# Mutations in an antibody Fv designed against fungal profilin

The target is profilin from Fungi incertae sedis.

Target sequence: MSWQAYVDSNLLGTGHVSQAAIYGLNGGEWAKSAGFQLNANEVKEITDAFSNSQAVLASGVHVNGVKYLTIRAEENLIYAKKGAEGICIAKTNQAFLVGTYKEGIQPGNCNKVVEGLADYLKSTGY

Starting Fv, numbered sequentially along each chain: VH: QVQLVQSGAEVKKPGASVKVSCKAFGYTSTNYSDHWVRQAPGQGLEWVGWIQHIGGSTNYAQKFQGRVTMTRDTSISTAYMELSRLRSDDTAVYYCARNSLPEDDQIIWGQGTMVTVSS VL: DIQMTQSPSSVSASVGDRVTIACRASESVYGFLNWYQQRPGKAPQLLIYAASKLASGVPSRFSGSGSGTDFTLTINSLQPEDFATYYCQQGFFKPKTFGGGTKLEIK

Predicted complex (target, then binder):
């Protein structure tokens, strides 16, 4: 199964995620939805936050050119919001997953799907 | 050809511990987790937990939390499951299973280790 | 824990028959659903992963379908080697949970 199939089927295809991507912790793009892009500064900000969350908790996190206010940031997980929109970022051993939601999607459902895929990938050795 | 070979059958008394090994032969991938699954006589399959090769992270079913420890020794390609404070209802065949999806589209199972707990 | 319910618990069938086995999850597991075959005295083997993908080396007479809570394993043109016990397993929630199994017997 390709990395793009995980984005298309197991993230976007659930109906609980508006945009999605999988990036390697080394910064490599493994797969993404159309119109989604992380630049090098955004990738670094995210990967740094997994080691030390103080900056993103203080100043927010930037994803696909949008600033989100951080609600929760832990070693393997970031939740952030911008009004009725938001993101969930979950870390695996080798990658991080991004899922976004917009108005009309329950944040908890987006979080569940993104974290569920991250846990699944960990159980396969990623 | 890839093969997982488990340690031999064990007979234990209640209150003892058991440590089952699972050695891989012919395997070269680094992106995998080793799962442990048990099956009591005449019963279905029950997931115990996994250990991730890279980093050694573990995840245990809550039922076994506090009694199970999973480790690995990468130098000899061997995973271990230790279950303590054994009870008669721990009698089962214990399987290791190596999961390397999505990379290899494979799950490879060991032959199973019968653990019998009797007084 | 997510409860996985298989039906039927056993089925008798003849070589050449089409057999369908159902698996229902207590809440959506989205598509994180595996099927295993276990022959008597042997370890389980993966048949289907991600609800519908055939594992390497699995004959095309096996197919999986479904999403969300309702999943089906179908065996077209049953062969003698297909008489075994079949388990579904969800991989989305912790802990990973198996269905109770379906024993497929020769009639």
């Amino acid at each position: 199964m390709s990395w793009q199939a995980y984005v298309d089927s197991n993230l976007l295809g659930t109906g609980h995620v508006s945009q999605a991507a999988i990036y390697g912790l080394n910064g490599g793009e493994w797969a993404k939805s159309a119109g989604f892009q992380l630049n090098a500064n955004e990738v670094k900000e995210i990967t740094d936050a997994f080691s030390n969350s103080q900056a993103v908790l203080a100043s927010g996190v930037h994803v696909n050119g949008v600033k989100y206010l951080t609600i929760r940031a832990e070693e393997n997980l970031i939740y952030a919001k911008k009004g009725a929109e938001g993101i969930c970022i979950a870390k695996t051993n080798q990658a991080f997953l991004v899922g976004t939601y917009k108005e009309g999607i329950q944040p908890g459902n987006c979080n569940k799907v993104v974290e569920g895929l991250a846990d699944y990938l960990k159980s396969t050795g990623y | 050809q890839v093969q997982l070979v488990q340690s031999g059958a064990e007979v234990k008394k209640p209150g003892a511990s058991v440590k089952v090994s699972c050695k891989a032969f012919g395997y070269t991938s680094t992106n995998y987790s080793d799962h442990w699954v048990r099956q009591a006589p005449g019963q279905g399959l029950e997931w115990v937990g996994w250990i991730q090769h890279i980093g050694g992270s573990t995840n245990y079913a809550q039922k076994f939390q506090g009694r199970v420890t999973m480790t690995r020794d990468t130098s000899i390609s061997t995973a271990y499951m230790e279950l303590s404070r054994l009870r008669s209802d721990d009698t089962a065949v214990y399987y290791c299973a190596r999961n390397s999806l999505p990379e290899d589209d494979q799950i490879i199972w060991g032959q199973g280790t019968m653990v019998t707990v009797s007084s | 824990d997510i409860q996985m319910t298989q039906s039927p618990s056993s089925v008798s069938a003849s070589v050449g028959d089409r057999v369908t086995i159902a698996c229902r999850a207590s809440e959506s597991v989205y598509g994180f659903l595996n099927w295993y075959q276990q022959r008597p005295g042997k370890a389980p083997q993966l048949l289907i992963y991600a609800a519908s993908k055939l594992a390497s080396g699995v004959p095309s007479r096996f197919s999986g379908s479904g999403s969300g809570t309702d999943f089906t394993l179908t065996i077209n043109s049953l062969q003698p080697e297909d008489f075994a016990t079949y388990y579904c397993q969800q991989g989305f929630f912790k802990p990973k949970t198996f269905g109770g199994g379906t024993k497929l017997e020769i009639k």

All structures and outcomes below are predictions from a structural model, plausible but untested by experiment.

## Heavy-chain W50E

Heavy-chain W50, in CDR-H2, rests against target K122 and S123. With W50E, the variant ranks far lower than the starting design, which remains the current lead. The model cannot place it reliably, probably because a small, charged glutamate cannot replace the broad indole surface.

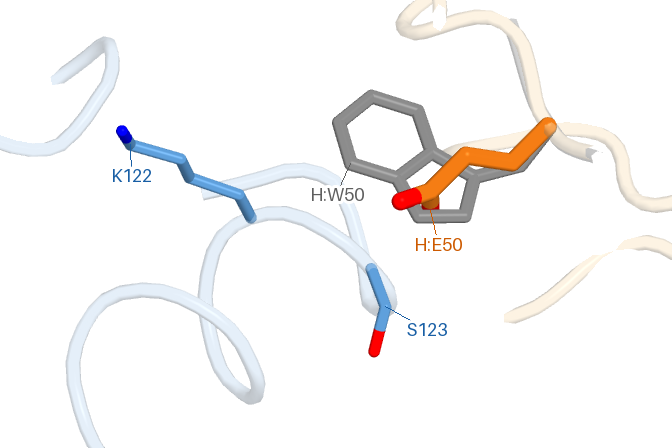
Heavy-chain W50E laid onto the earlier pose, with the old side chain gray, the new one orange, and target K122 and S123 blue. The close-ups each come from a single predicted structure, whose polar contacts are dashed; the text goes by what most predictions agree on, which may be fewer bonds.

## Heavy-chain S33A and L101V

Heavy-chain S33, in CDR-H1, hydrogen-bonds to the backbone of target K122 and G125, while L101, in CDR-H3, grazes target Y120 and T124. The variant carrying S33A and L101V comes out far ahead in the prediction and becomes the current lead.

A33 sits against target S123 and T124, V101 brushes target Y120, and light-chain K53 gains contact with target M1. A methyl group may fit this helix end better than a hydroxyl, although neither mutation is tested alone.

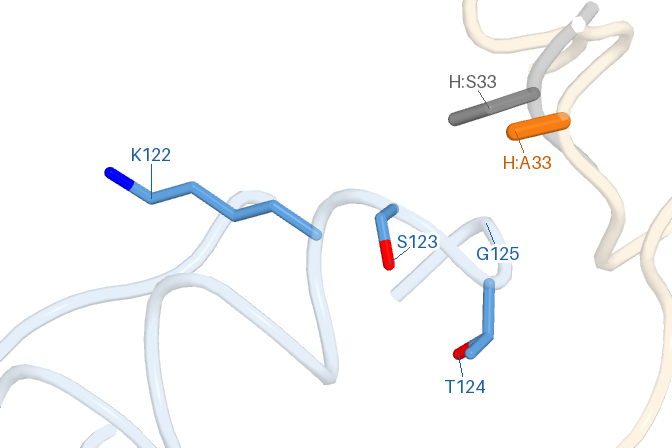
Heavy-chain S33A beside target K122, S123, T124 and G125.

## Heavy-chain Y32N and W50Y

Y32N changes a CDR-H1 residue that skims target T124 and G125, and W50Y shrinks the ring lying against target K122 and S123. The pair ranks far lower than the current lead. Both new residues keep the same neighbors, so the contacts do not explain the drop; lost aromatic bulk is one possibility.

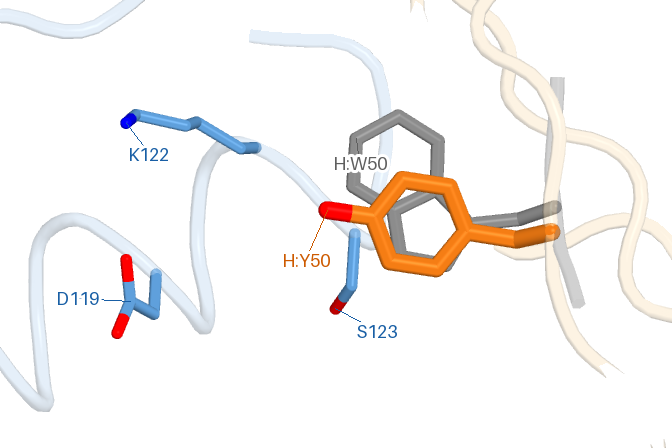
Heavy-chain W50Y with target D119, K122 and S123.

## Heavy-chain N99I and D105P

In CDR-H3, N99 contacts target T124 and D105 hydrogen-bonds to the backbone of target M1. Combining N99I with D105P puts the variant behind in the prediction.

I99 still meets target T124, but P105 makes no lasting contact. New hydrogen bonds from the heavy-chain P102 and E103 backbones to target Y6 and M1, respectively, apparently fail to offset the loss of the polar side chains or the constraint of proline.

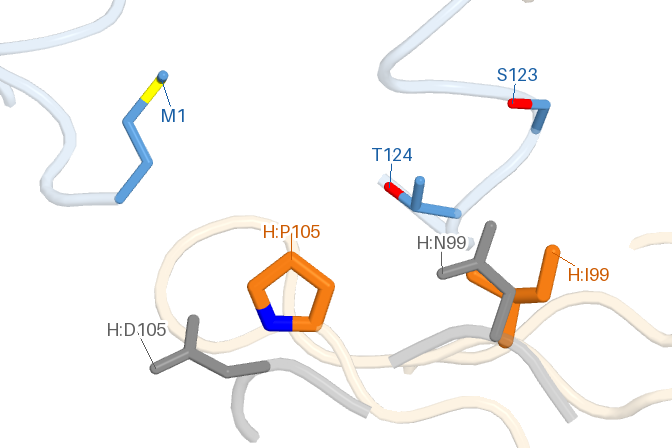
Heavy-chain N99I and D105P with target M1, S123 and T124.

## Heavy-chain Y32I and light-chain Y49N

Heavy-chain Y32 lies at the edge of target T124 and G125, and light-chain framework residue Y49 just reaches target M1. With Y32I and Y49N, the design ranks far lower.

I32 stays peripheral and N49 has no stable contact. Heavy-chain N99 and P102 lose target T124, and light-chain K53 loses target M1, suggesting that one or both tyrosines position their neighbors.

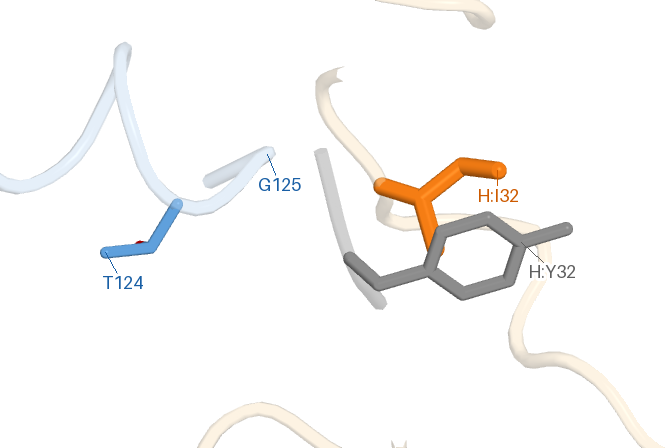
Heavy-chain Y32I near target T124 and G125.

## Heavy-chain D105N

D105N neutralizes the aspartate that bonds to the backbone of target M1. This variant ranks lower. N105 gives up that bond and only grazes target Y120, while light-chain K53 also leaves target M1. Since the proline variant fell behind too, the carboxylate may help hold the target's N-terminus.

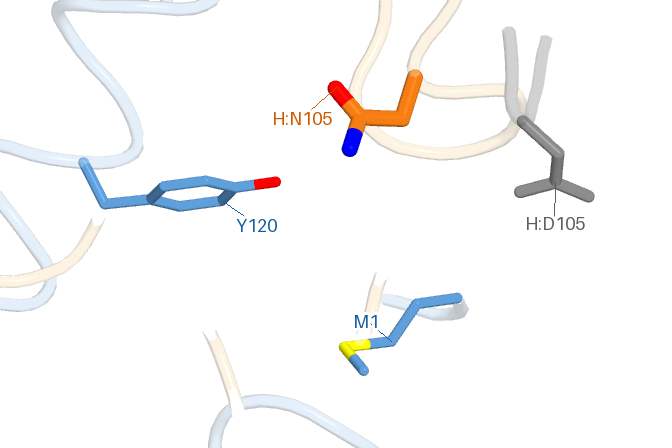
Heavy-chain D105N with target M1 and Y120.

## Heavy-chain P102H

Heavy-chain P102, in CDR-H3, lies against target T124 and Y126 in the current lead. P102H ranks higher and is carried forward.

H102 contacts target W3, Y6 and Y126 and hydrogen-bonds to target Y6 and the M1 backbone. Heavy-chain V101 also settles against target T124. Imidazole probably suits this site because it offers both a flat face to the aromatic cluster and nitrogens to its polar groups.

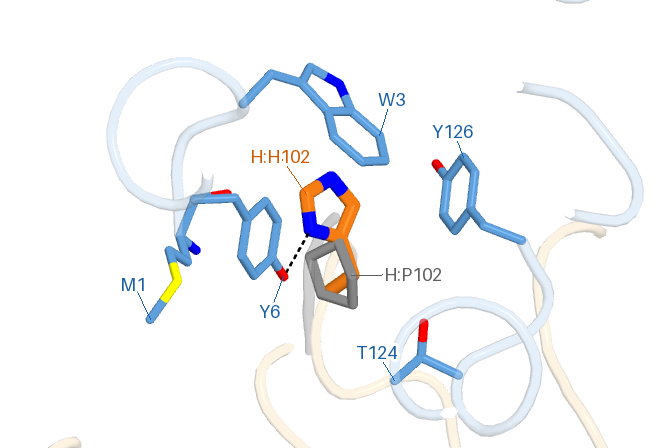
Heavy-chain P102H among target M1, W3, Y6, T124 and Y126.

## Light-chain Y30W

Light-chain Y30, in CDR-L1, covers target T14, H16 and V113. Y30W comes out far behind in the prediction. Tryptophan keeps target T14 and V113 but loses H16, and heavy-chain E103 parts from target Y126. The larger ring may disturb how the whole Fv sits.

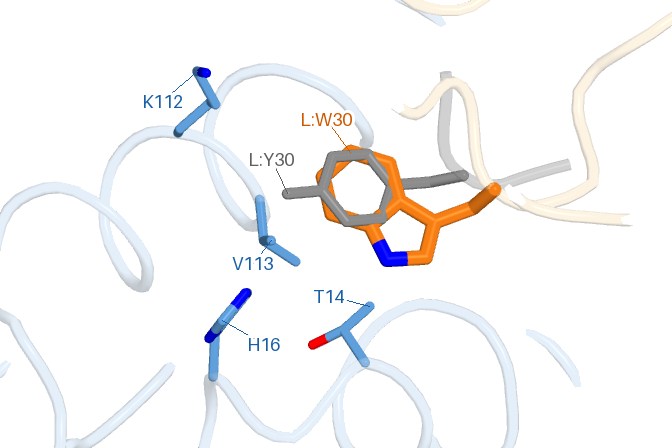
Light-chain Y30W with target T14, H16, K112 and V113.

## Heavy-chain Y32Q and H102Y

Y32Q replaces the ring bordering target T124 and G125, while H102Y replaces the histidine among target M1, W3, Y6 and Y126. The variant ranks far lower, and no dependable complex emerges. Tyrosine may be too long for the histidine's site, but the loss of heavy-chain Y32 could equally be responsible.

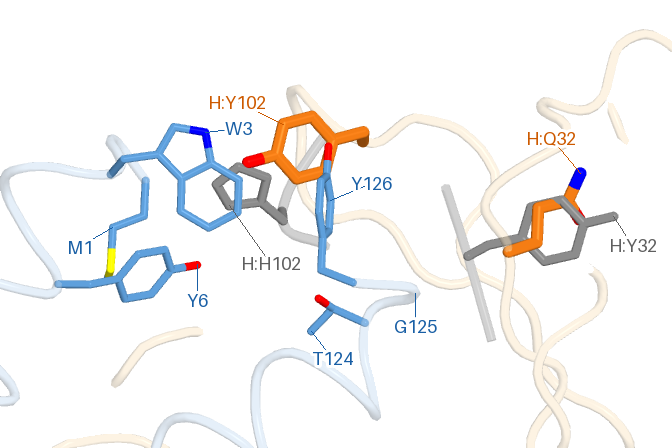
Heavy-chain H102Y and Y32Q laid onto the earlier pose, with target M1, W3, Y6, T124, G125 and Y126.

## Heavy-chain Q52I and H102F

Heavy-chain Q52, in CDR-H2, hydrogen-bonds to target N93 and the K122 backbone, as H102 does to target Y6 and the M1 backbone. Q52I with H102F falls far behind in the prediction, and its placement is uncertain. Neither new side chain can form hydrogen bonds, which plausibly costs the design at one or both sites.

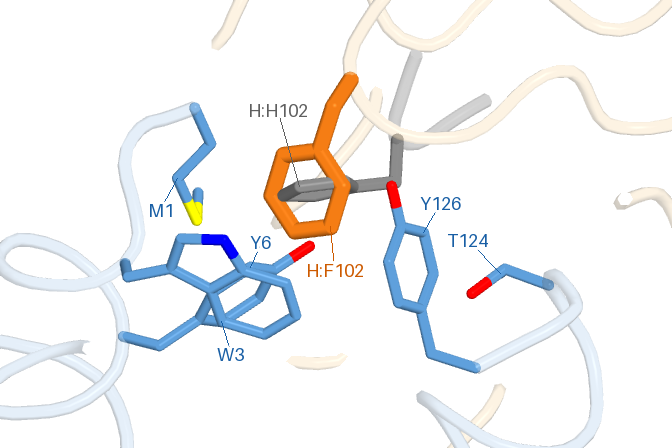
Heavy-chain H102F with target M1, W3, Y6, T124 and Y126.

## Heavy-chain I54P and N99D

The backbone of heavy-chain I54, in CDR-H2, bonds to target N93, while N99 bonds to the target S123 backbone and touches T124. Together, I54P and N99D rank far lower.

The Fv moves, bringing P54 against target L12 and D99 near target A34 and G35. Proline lacks a backbone NH and aspartate lacks asparagine's donor group, so either could release an anchor.

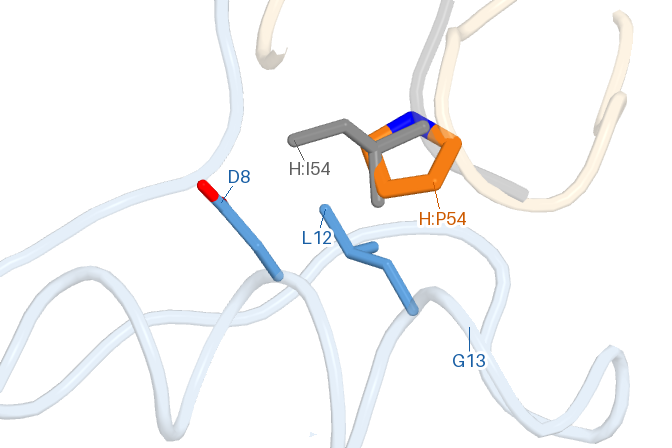
Heavy-chain I54P near target D8, L12 and G13, with the old binder laid onto the new pose.

## Heavy-chain Q52S and N99F

Q52S shortens the side chain bridging target N93 and K122, and N99F replaces the amide beside target S123 and T124. The prediction puts this variant far behind. S52 still bonds to target N93 and F99 touches target T124, but the bonds to the target K122 and S123 backbone vanish. The helix end probably favors donors that can reach it.

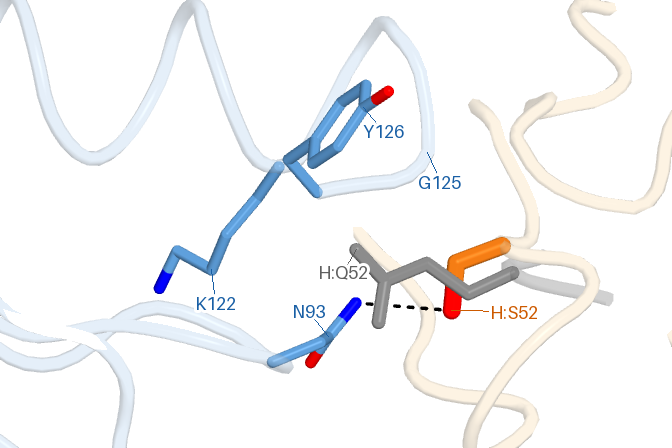
Heavy-chain Q52S with target N93, K122, G125 and Y126.

## Heavy-chain Y32Q and light-chain F32S

Heavy-chain Y32Q, next to target T124 and G125, is now paired with light-chain F32S, at a CDR-L1 position resting on target N10, L117 and Y120. The variant ranks far lower and has no well-defined position on the target. Serine would leave a largely hydrophobic patch uncovered, though its effect cannot be separated from that of Y32Q.

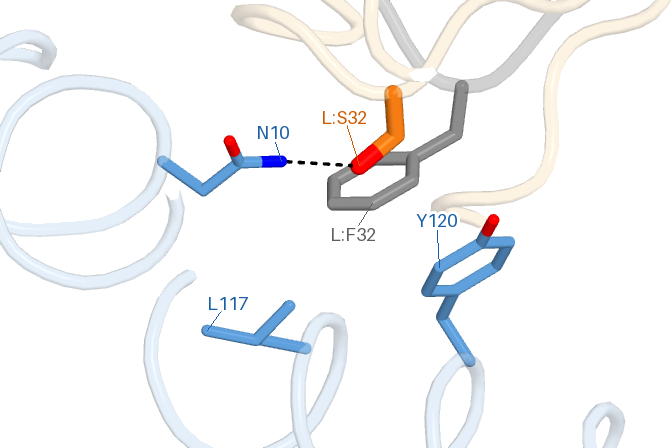
Light-chain F32S with target N10, L117 and Y120.

## Heavy-chain S100D

Heavy-chain S100, in CDR-H3, makes only glancing contact with target T124. S100D ranks far lower. D100 remains marginal, yet heavy-chain E103 loses target Y126 and light-chain K53 loses target M1. Another negative charge may distort this already acidic loop.

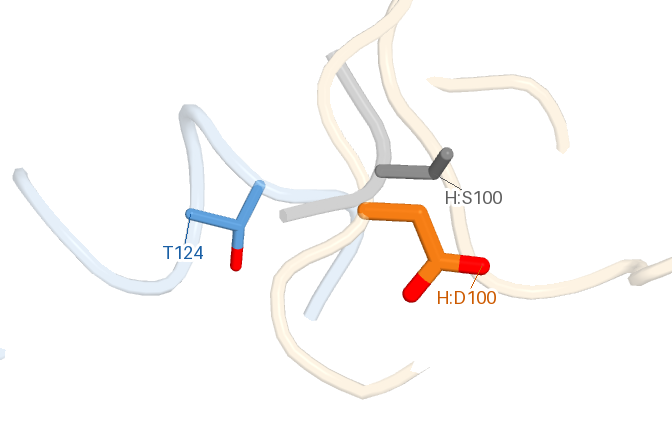
Heavy-chain S100D beside target T124.

## Light-chain F32Y and G91L

F32Y adds a hydroxyl to the ring over target N10, L117 and Y120, and G91L gives a side chain to a CDR-L3 position that scarcely reaches target Y120. The variant comes out ahead in the prediction and becomes the current lead.

Y32 keeps the ring's contacts and hydrogen-bonds to target N10, while L91 lies against target Y120. Light-chain K96 gains a salt bridge to target D119, and light-chain Y30 loses target H16. The added polar contacts and fuller packing may both contribute.

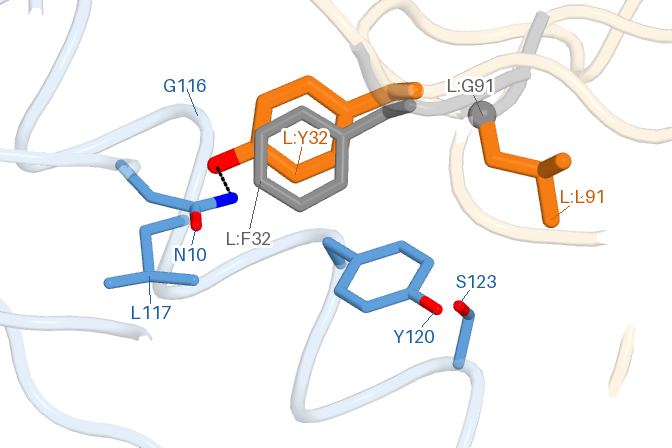
Light-chain F32Y and G91L with target N10, G116, L117, Y120 and S123.

## Heavy-chain A33V and E103R

Heavy-chain A33 touches target S123, and E103, in CDR-H3, lies against and hydrogen-bonds to target Y126. With A33V and E103R, the design ranks lower.

V33 keeps target S123, but R103 finds no steady partner. Heavy-chain H102 and D104 gain hydrogen bonds, whereas heavy-chain N31 loses target Q94 and Y126. Valine may crowd CDR-H1, or the charge reversal may unsettle CDR-H3.

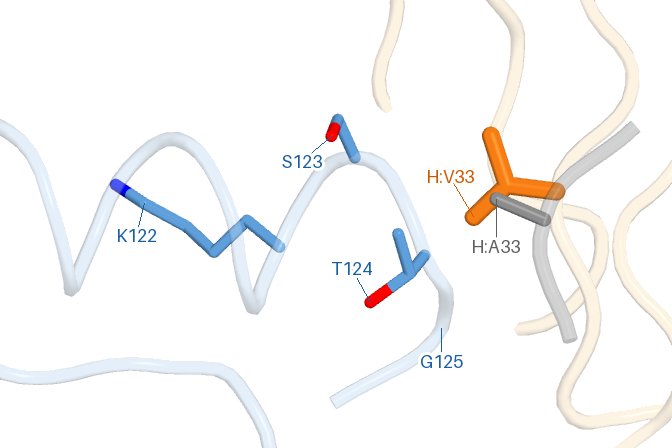
Heavy-chain A33V with target K122, S123, T124 and G125.

## Heavy-chain S33A, L101V and P102H with light-chain F32Y and G91L

The best design overall carries these five mutations. It ranks far higher than the start, and its interface is predicted with confidence.

Final sequence: VH: QVQLVQSGAEVKKPGASVKVSCKAFGYTSTNYADHWVRQAPGQGLEWVGWIQHIGGSTNYAQKFQGRVTMTRDTSISTAYMELSRLRSDDTAVYYCARNSVHEDDQIIWGQGTMVTVSS VL: DIQMTQSPSSVSASVGDRVTIACRASESVYGYLNWYQQRPGKAPQLLIYAASKLASGVPSRFSGSGSGTDFTLTINSLQPEDFATYYCQQLFFKPKTFGGGTKLEIK

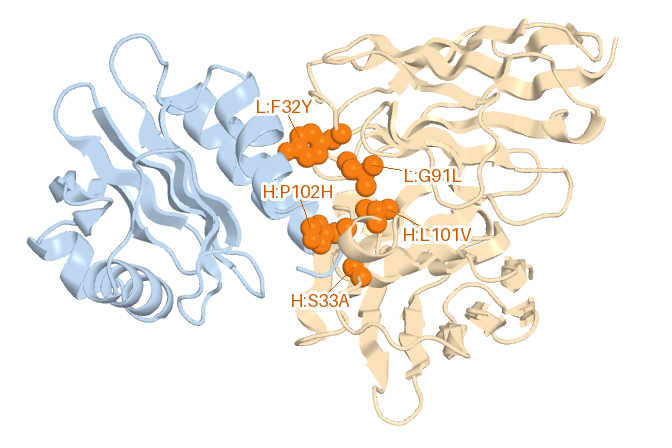
The final complex, with the target pale blue, the binder pale orange and the mutated side chains as orange spheres.

Around target K122 to Y126, the predictions favor a small alanine at heavy-chain 33, introduced together with V101, and a broad tryptophan at heavy-chain 50. Heavy-chain N31, H35, Q52, N99 and E103 supply the polar side chains there. The target's W3, Y6 and Y126 cluster favors a compact, hydrogen-bonding ring, provided by heavy-chain H102.

Over target N10, L117 and Y120, the preferred pairing is aromatic light-chain Y32 with aliphatic L91. Light-chain Y30, F92 and F93 extend the packing, while salt bridges join light-chain E27 to target K112 and light-chain K94 and K96 to target D119.

The predictions disfavor acidic residues at heavy-chain 50 or 100, neutralizing heavy-chain D105, and tryptophan at light-chain 30. Every variant replacing heavy-chain Y32, Q52, N99 or H102 also ranks lower, so these are best retained, although that evidence comes only from paired mutations.